Nanobody mutations against an Oppiidae EF1B exchange domain

A lysine with a valine two positions away on either side is the most distinctive residue of this site, which lies almost entirely on β-strands. The target is the guanine nucleotide exchange domain-containing protein of the translation elongation factor EF1B beta/delta subunit from Oppiidae, and the sequence used may be just one domain of it. The binder is a nanobody (VHH) of 118 residues. Every structure and every statement about binding here was computed, not measured.

Target sequence: MVVSVQQVDEEAEKAKAERVQAYHEKKSKKAAVIAKSNVILDVKPWDDETDMKAMEAKVRTIAMDGLVWGVSKLVPLAYGIFKLQIVCVVEDEKVSIDDLTEQIEAFEDFVQSVDIAAFQKI

Starting nanobody: QVQLVETGGGLVQPGGSLKLSCAASGSINDFYLVGWYRQAPGKQRELVATMWGEYTIYSEDSVKGRFTISRDNAKNTVYLQMNSLKPEDTAVYYCNAQDTARFGAEYWGQGTQVTVSS

A model of the two together, with the target as the first chain:
């Protein structure tokens, strides 16, 4: 009785496939447990002459591992001044809101302050 | 100050439907972040779905395509339409609202029981 080269290759590929499948199942379960939060930030300009569209564009240039920007609104404050309310989703272990806030505030020609308007743990 | 009251819970068979309502005692507008949470016995409370203004900004993976959050600002009411219900959807469902105009203004309902059992 002769064992073919194809039979040996099939056993090796089955073992490899089983290890790859176990790895993907572990990663899939770990990804499903990743703690995330919805965060709404208030981004306030210096005055009513600030280009709010340009300010939002600057904010959205911030890229951090675990950060995804969402929808936004302009909200009246007073005397014709608006603030930007913007949603982001953050992975709790990867994104420090303090760090994100500091990066937004670094746009000093647009941004006076950043505050948390709402927070939801997912 | 806002008070939230959930209604519409009950006992339903697998595959059935329920519509939960969350009545707010005060005005809720498009700047309120509104959502539904659920807590099964022995488990942590989890976010099911949330809206900010007209946007559904979150739906939990296990309920996507089955549950729909909506709101009627004229009635100060938030809804959760639950279709194709499964036994694992059994939980106390809580309505939540955060006023994004007032940091820290968060309100919870008392919860309504949903039981899915054959």
């Amino acid at each position: 009785m002769v064992v073919s080269v194809q039979q040996v290759d099939e056993e090796a590929e089955k073992a490899k496939a089983e290890r790859v499948q176990a790895y993907h199942e572990k990663k899939s379960k770990k990804a499903a447990v990743i703690a995330k939060s919805n965060v709404i930030l208030d981004v306030k300009p210096w005055d009513d002459e600030t280009d709010m569209k340009a300010m939002e564009a600057k904010v959205r240039t911030i890229a951090m591992d675990g950060l995804v920007w969402g929808v936004s609104k302009l909200v009246p404050l007073a005397y014709g001044i608006f603030k930007l309310q913007i949603v982001c989703v953050v992975e709790d272990e990867k994104v420090s809101i303090d760090d994100l806030t500091e990066q937004i505030e670094a746009f000093e020609d647009f941004v006076q302050s950043v505050d948390i308007a709402a927070f939801q743990k997912i | 100050q806002v008070q939230l009251v959930e209604t519409g819970g009950g006992l339903v068979q697998p595959g059935g439907s329920l519509k939960l309502s969350c009545a707010a005692s005060g005005s809720i507008n498009d700047f309120y972040l509104v959502g539904w949470y659920r807590q099964a016995p022995g488990k942590q409370r989890e976010l099911v779905a949330t809206m900010w203004g007209e946007y559904t900004i979150y739906s939990e993976d296990s309920v996507k395509g089955r549950f729909t959050i909506s709101r009627d600002n004229a009635k100060n009411t938030v809804y959760l339409q639950m279709n194709s219900l499964k036994p694992e959807d059994t939980a106390v469902y809580y309505c939540n609202a955060q006023d994004t105009a007032r940091f820290g203004a968060e309100y919870w309902g008392q919860g309504t029981q949903v039981t899915v059992s054959s």

Residues are numbered sequentially along each chain, with no antibody numbering scheme. In the starting model that lysine, target K73, formed a backbone hydrogen bond with binder D30 and lay against binder F31, which also touched target V75. The other CDR1 contact came from L33, against target I40 and Q120. In CDR2, W52 covered the middle of the site, Y55 met target V71, and T50 hydrogen-bonded to target Q120. Binder Y58 and framework L47 rested on the target's terminal I122. In CDR3, Q98 hydrogen-bonded to the backbone of target F119, T100 hydrogen-bonded to target Q85, and F103 lay against target I116 and A117.

A script chose the mutations, all of them in the nanobody. Each mutant was built on the running best and compared with it.

1. W52Y scored below the starting design. The CDR2 tryptophan had spanned target I40, V71, S72, K73, Q85 and V87. Tyrosine kept I40 and Q85 and reached A118, but let go of the rest, and the pose shifted. Binder I57 now met target I40 and V71, and binder Y37 hydrogen-bonded to the backbone of target K121. Meanwhile CDR1 lost the D30 bond to K73, the F31 contact with V75 and the L33 contact with I40. A single ring was probably too small to cover the surface that the indole had covered, and the tryptophan was kept.

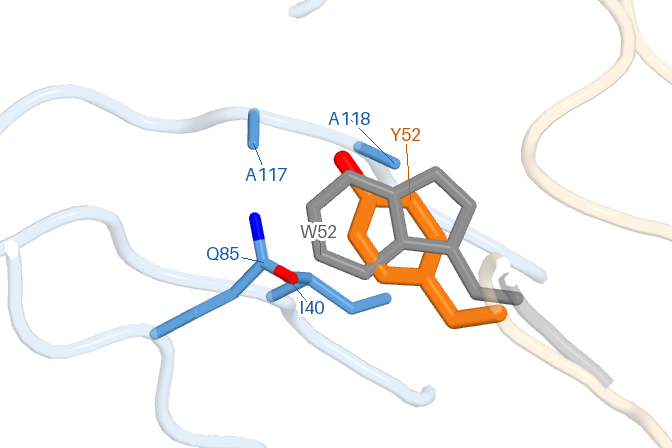
W52Y near target I40, Q85, A117 and A118, with the old binder laid onto the new pose, the old side chain in gray, the new one in orange and target residues in blue. The close-ups each come from a single predicted structure, whose polar contacts are dashed; only those that persist from model to model count as bonds in the text.

2. L33Y/Y58I was predicted to weaken binding greatly, and it was dropped. Before the change, L33 in CDR1 had touched target I40 and Q120, and Y58 in CDR2 had touched target I122. The mutant could not be placed reliably on the target, so its contacts could not be read. One mutation added bulk and the other removed an aromatic ring, and this pair alone could not show which mattered.

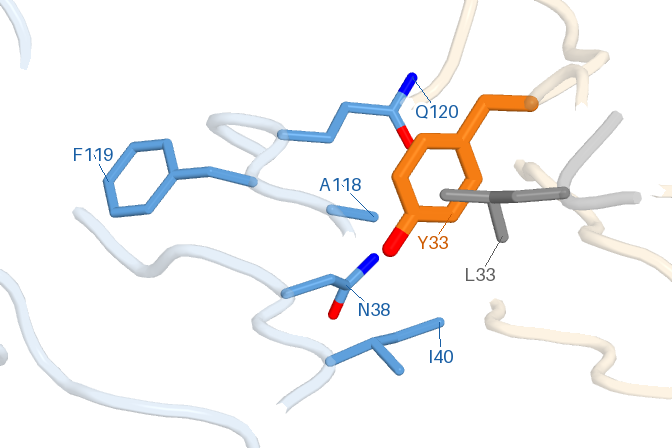
L33Y beside target N38, I40, A118, F119 and Q120.

3. With W52D, predicted binding was far weaker. No trustworthy complex emerged. Aspartate is short and charged, a poor substitute for an indole lying across target I40, V71 and V87, and the nearby target K73 evidently did not make up the difference. Together with the tyrosine result, this suggested that position 52 needed a broad, largely nonpolar side chain. The starting design remained the running best.

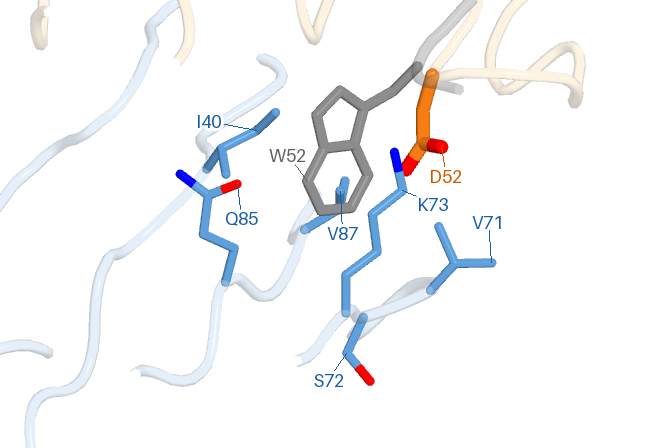
W52D laid onto the earlier design's pose, with target I40, V71, S72, K73, Q85 and V87.

4. T50V scored below the running best and was not kept. Valine has nearly the shape of threonine, with a methyl in place of the hydroxyl. It still sat against target Q120, but this CDR2 position could no longer hydrogen-bond to it. No other contact was seen to change, which made the missing bond the likely cause: the glutamine amide seemed to need a polar partner here as well as a close fit.

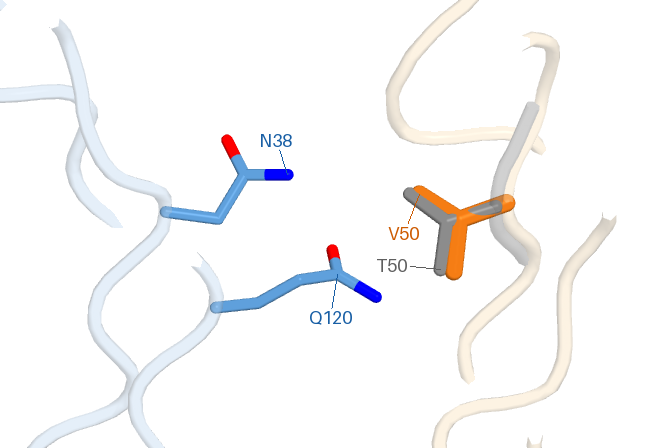
T50V next to target N38 and Q120.

5. Y55W/D99K scored far below the running best. In CDR2, the tryptophan kept the tyrosine's contact with target V71 and extended to K73. In CDR3, D99 had only grazed target A117, and the lysine found no lasting partner. Elsewhere, binder D30 lost its backbone bond to target K73, F31 came off V75, and W52 came off S72. The larger ring may have crowded its neighbors around K73, but the charge reversal at position 99 could also have been responsible. Neither mutation was carried forward.

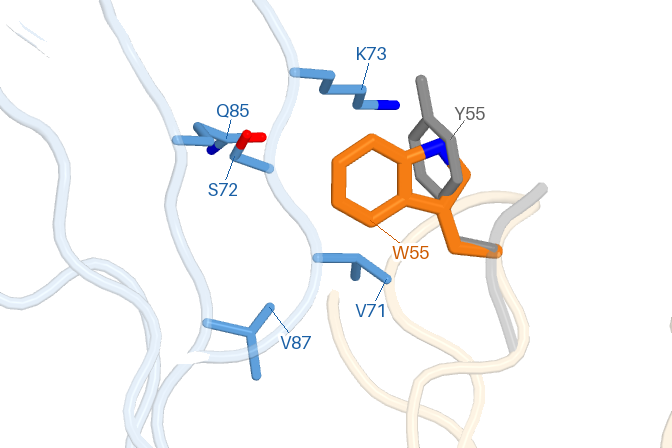
Y55W with target V71, S72, K73, Q85 and V87, the old binder laid onto the new pose.

6. I57L was predicted to strengthen binding, and the mutant became the running best. The CDR2 isoleucine had made only marginal contact with target N38, V71 and V87, whereas leucine settled against V87. The two side chains are equal in size and similarly hydrophobic, but leucine branches one carbon farther from the backbone. That shape probably brought its methyl groups within better reach of the valine.

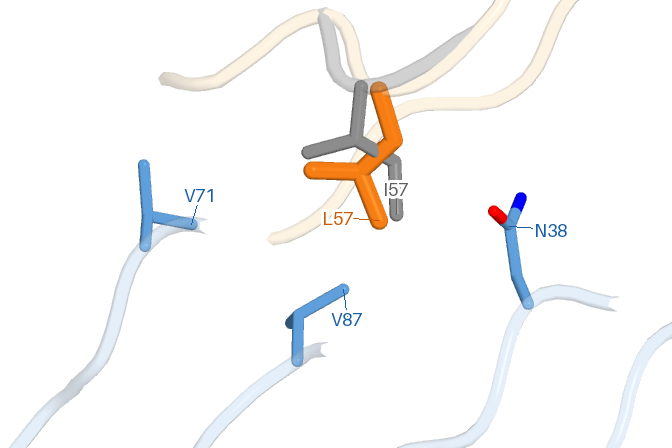
I57L near target N38, V71 and V87.

7. Predicted binding was much weaker for Y55M. Methionine touched target V71 just as the tyrosine had, so the contacts did not explain the drop. The tyrosine may have offered a better-fitting surface or helped to hold the shape of CDR2. Y55 stayed in place.

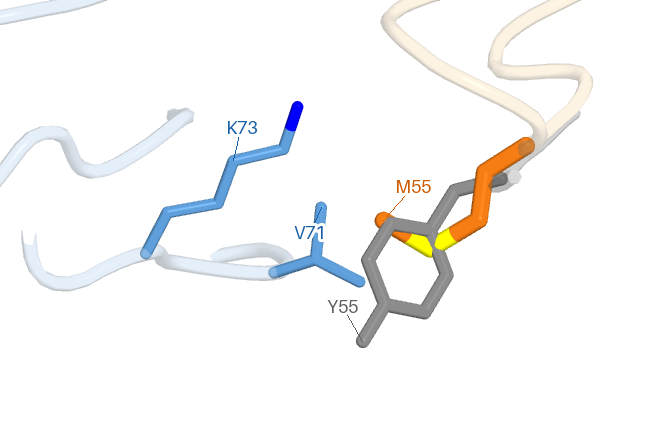
Y55M beside target V71 and K73.

8. L33F scored well below the running best and was discarded. In the current model, the leucine's only clear partner was target Q120. Phenylalanine touched much more of the target, adding N38, I40, A118 and F119. However, binder D30 and T100 lost their backbone hydrogen bonds to target K73 and Q85, and binder F31 left target V75. The ring appeared to gain its local contacts at the expense of how CDR1 and CDR3 sat on the rest of the site.

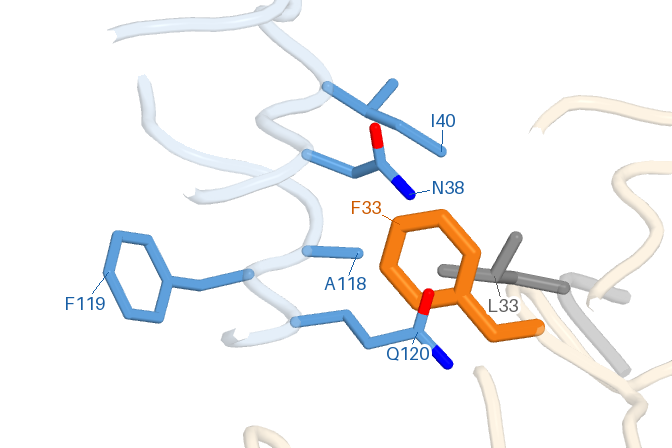
L33F among target N38, I40, A118, F119 and Q120.

9. T100Q was predicted to weaken binding sharply. The CDR3 threonine had held target Q85 by both backbone and side-chain hydrogen bonding, while the glutamine made no consistent contact with the target. Binder Y32 took up a bond to Q85 and lay against target I40 and A118, but the D30 bond to K73, the F31 contact with V75 and the Y55 contact with V71 all disappeared. Glutamine is polar too, so the threonine's advantage was probably its short reach, which let both it and the backbone come close to Q85. T100 was retained.

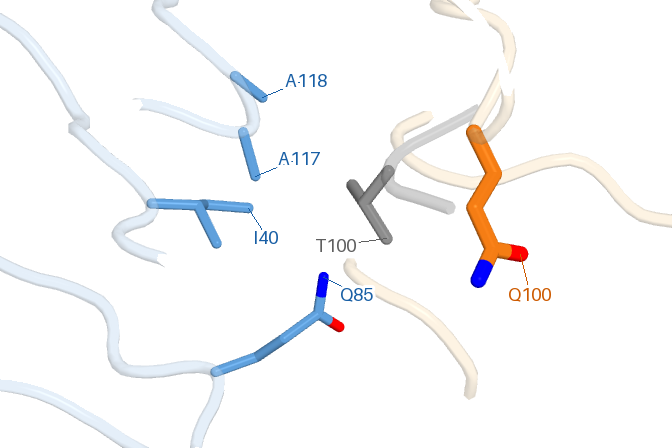
T100Q near target I40, Q85, A117 and A118.

10. A101L scored above the running best and was carried forward along with I57L. The CDR3 alanine had had no regular partner on the target, and the longer leucine reached target V75. No existing contact was seen to be lost. The gain plausibly came from covering more of a hydrophobic residue at the edge of the interface.

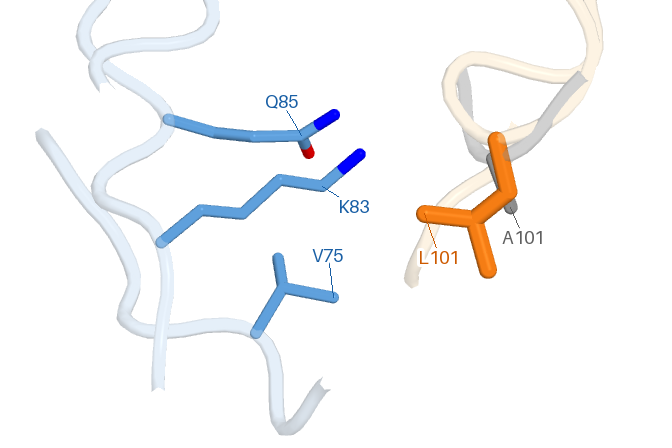
A101L with target V75, K83 and Q85.

11. L33Y, this time by itself, gave far weaker predicted binding. Where leucine had touched target Q120, tyrosine also met I40 and A118, and it both touched and hydrogen-bonded to N38. Binder N96 gained a bond to target Q120, while binder T50 no longer lay closely against that residue. As with phenylalanine, a richer set of local contacts came with a poorer outcome, perhaps because the ring disturbed the fit around it. The mutation was not kept, and it might have been enough to account for the result of mutant 2.

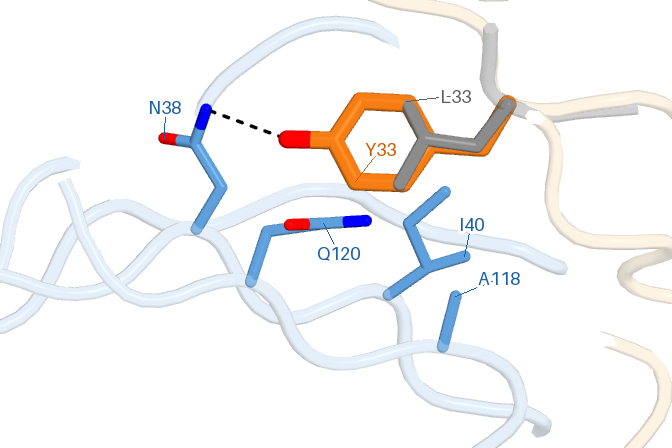
L33Y beside target N38, I40, A118 and Q120.

12. L33K scored far below the running best, which stayed unchanged. The leucine had rested against target Q120, but with lysine the prediction did not settle on a dependable binding mode. A likely reason was the cost of burying a charged amine close to target I40 and A118, which offer it no countercharge.

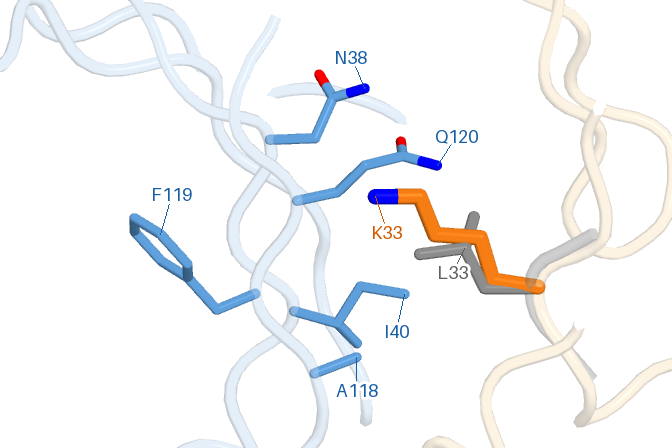
L33K laid onto the earlier design's pose, with target N38, I40, A118, F119 and Q120.

13. For L33E, too, predicted binding was far weaker. The placement of the nanobody was again too uncertain to say what replaced the leucine's contact with target Q120. Since both signs of charge had fared badly, the problem was more likely charge in a partly hydrophobic spot than repulsion from a particular target residue. Leucine was kept.

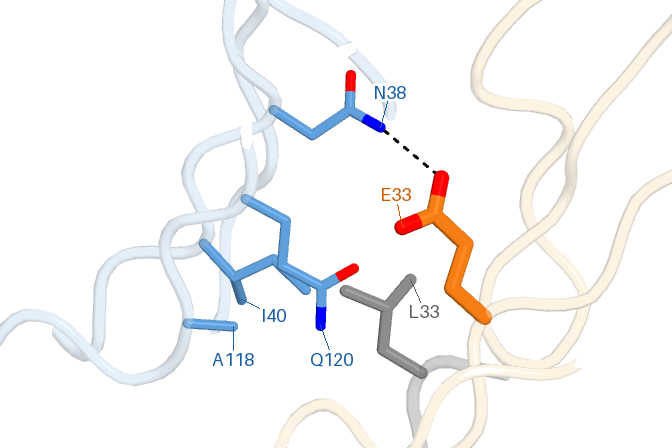
L33E near target N38, I40, A118 and Q120.

14. G53T/F103P was predicted to strengthen binding, and both mutations entered the running best. In CDR2, the glycine had only brushed target K73, and threonine made proper contact with it. The neighboring binder E54 also formed a salt bridge with K73, while the backbone bond from binder D30 was lost. In CDR3, F103 had by now only a faint contact with target I116 and A117, and proline sat against A117. Both replacements restrict the backbone and may have steadied their loops. Neither was tested alone, so the gain belonged to the pair.

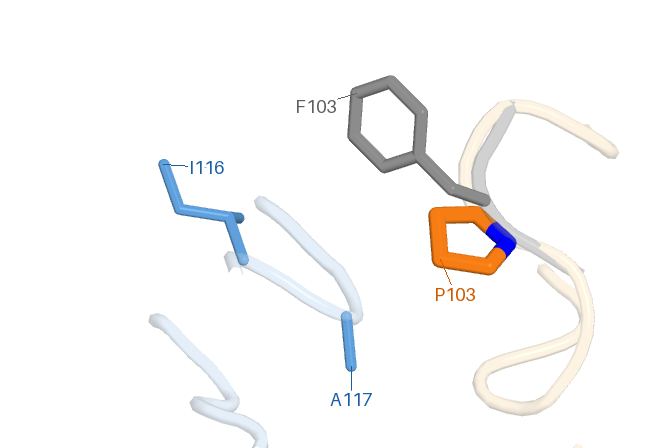
F103P next to target I116 and A117.

15. L33T/Y55F scored far below the running best and was set aside. In the updated model, L33 touched target I40 as well as Q120, and threonine exchanged those contacts for a hydrogen bond to Q120. Phenylalanine at position 55 still met target V71. Binder F31 lost its contact with target K73, and binder L47 and T50 no longer lay against target Q120. The smaller residue at 33 may have left a gap, though the missing tyrosine hydroxyl at 55 could have contributed as well.

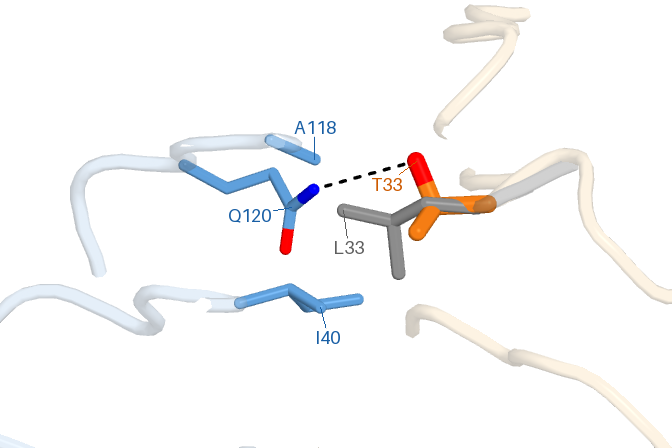
L33T with target I40, A118 and Q120.

16. Predicted binding was much weaker with L33N/T100M, and neither mutation was kept. Asparagine put a polar amide where leucine had touched target I40 and Q120. Methionine removed the hydroxyl from the residue that had bonded to target Q85. No credible arrangement of the complex was found. Each position had already responded badly to other substitutions, so either mutation or both could have been the cause.

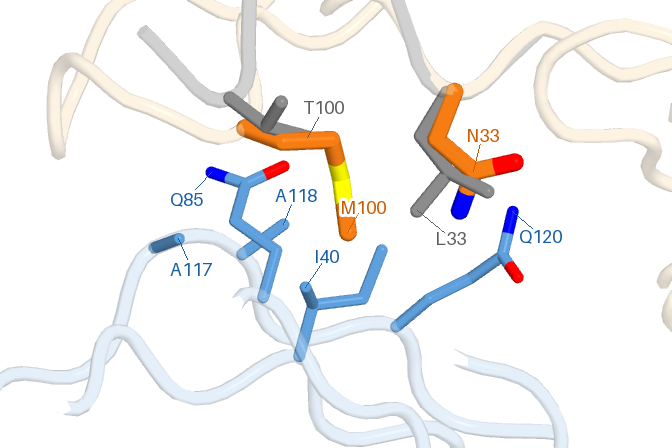
L33N and T100M laid onto the earlier design's pose, with target I40, Q85, A117, A118 and Q120.

17. F31L/Y58F scored about level with the running best, so it was not adopted. Leucine in CDR1 kept the phenylalanine's contacts with target K73 and V75, and phenylalanine in CDR2 kept the tyrosine's contact with target I122. This suggested that hydrophobic surface was the main requirement at both positions. Binder T53 and E54 lost their hold on target K73, and P103 came off target A117, with little net effect. Those contacts may therefore have been dispensable, or their loss may have been offset.

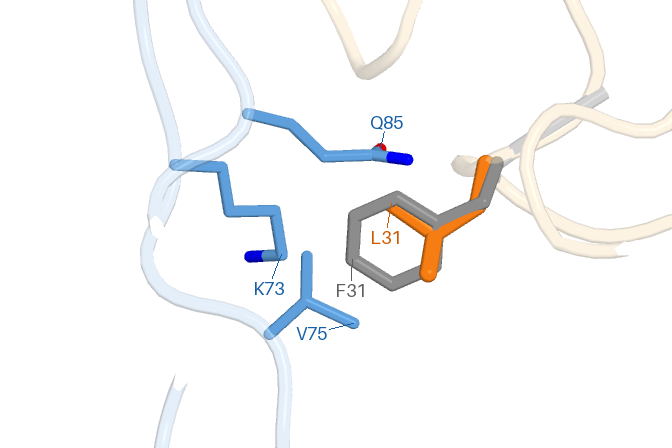
F31L beside target K73, V75 and Q85.

The best design overall was mutant 14, which carried G53T/I57L/A101L/F103P and scored far above the starting nanobody. Its interface was predicted with confidence. The contact between binder L101 and target V75 did not show in this model, so that explanation for A101L remained tentative.

Final nanobody: QVQLVETGGGLVQPGGSLKLSCAASGSINDFYLVGWYRQAPGKQRELVATMWTEYTLYSEDSVKGRFTISRDNAKNTVYLQMNSLKPEDTAVYYCNAQDTLRPGAEYWGQGTQVTVSS

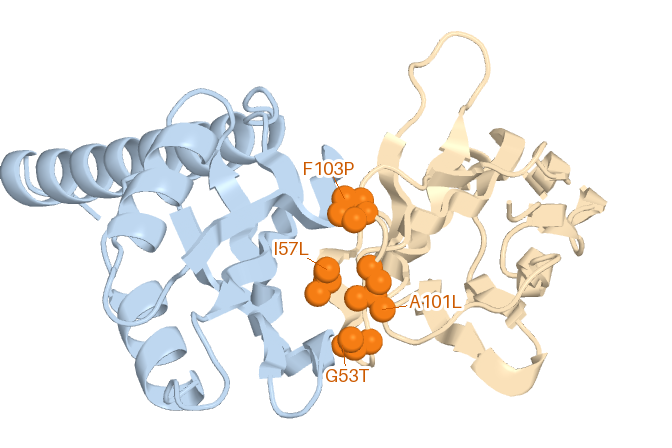
The whole final complex, with the target in pale blue, the binder in pale orange and the side chains that differ from the start as orange spheres.

Against this target, the predictions favored a binder centered on tryptophan at position 52, spread from target I40 and V87 across to V71 and K73. They also favored leucine at 33, facing target I40 and Q120, and tyrosine at 55, facing target V71, although the contacts did not reveal why tyrosine was preferred. The target's glutamines were best served by short hydroxyl side chains, with binder T50 bonding to Q120 and T100 to Q85. The bond from binder Q98 to the backbone of target F119 was present at the start and the end, but was never tested.

The gains came around this core, from leucine at 57 against target V87, leucine at 101 near target V75, and threonine at 53 together with proline at 103. Positions 31 and 58, facing target K73/V75 and I122, accepted a pair of conservative hydrophobic replacements.

The predictions argued against shrinking W52, removing the hydroxyl of T50, lengthening T100 or putting methionine at 55. At position 33 they disfavored both aromatic rings and charges, and small polar residues fared poorly in the pairs that included them. Extra contacts at one position did not help in the mutants that also loosened the nanobody's hold on target K73, V75 or Q120 and gained no better fit overall.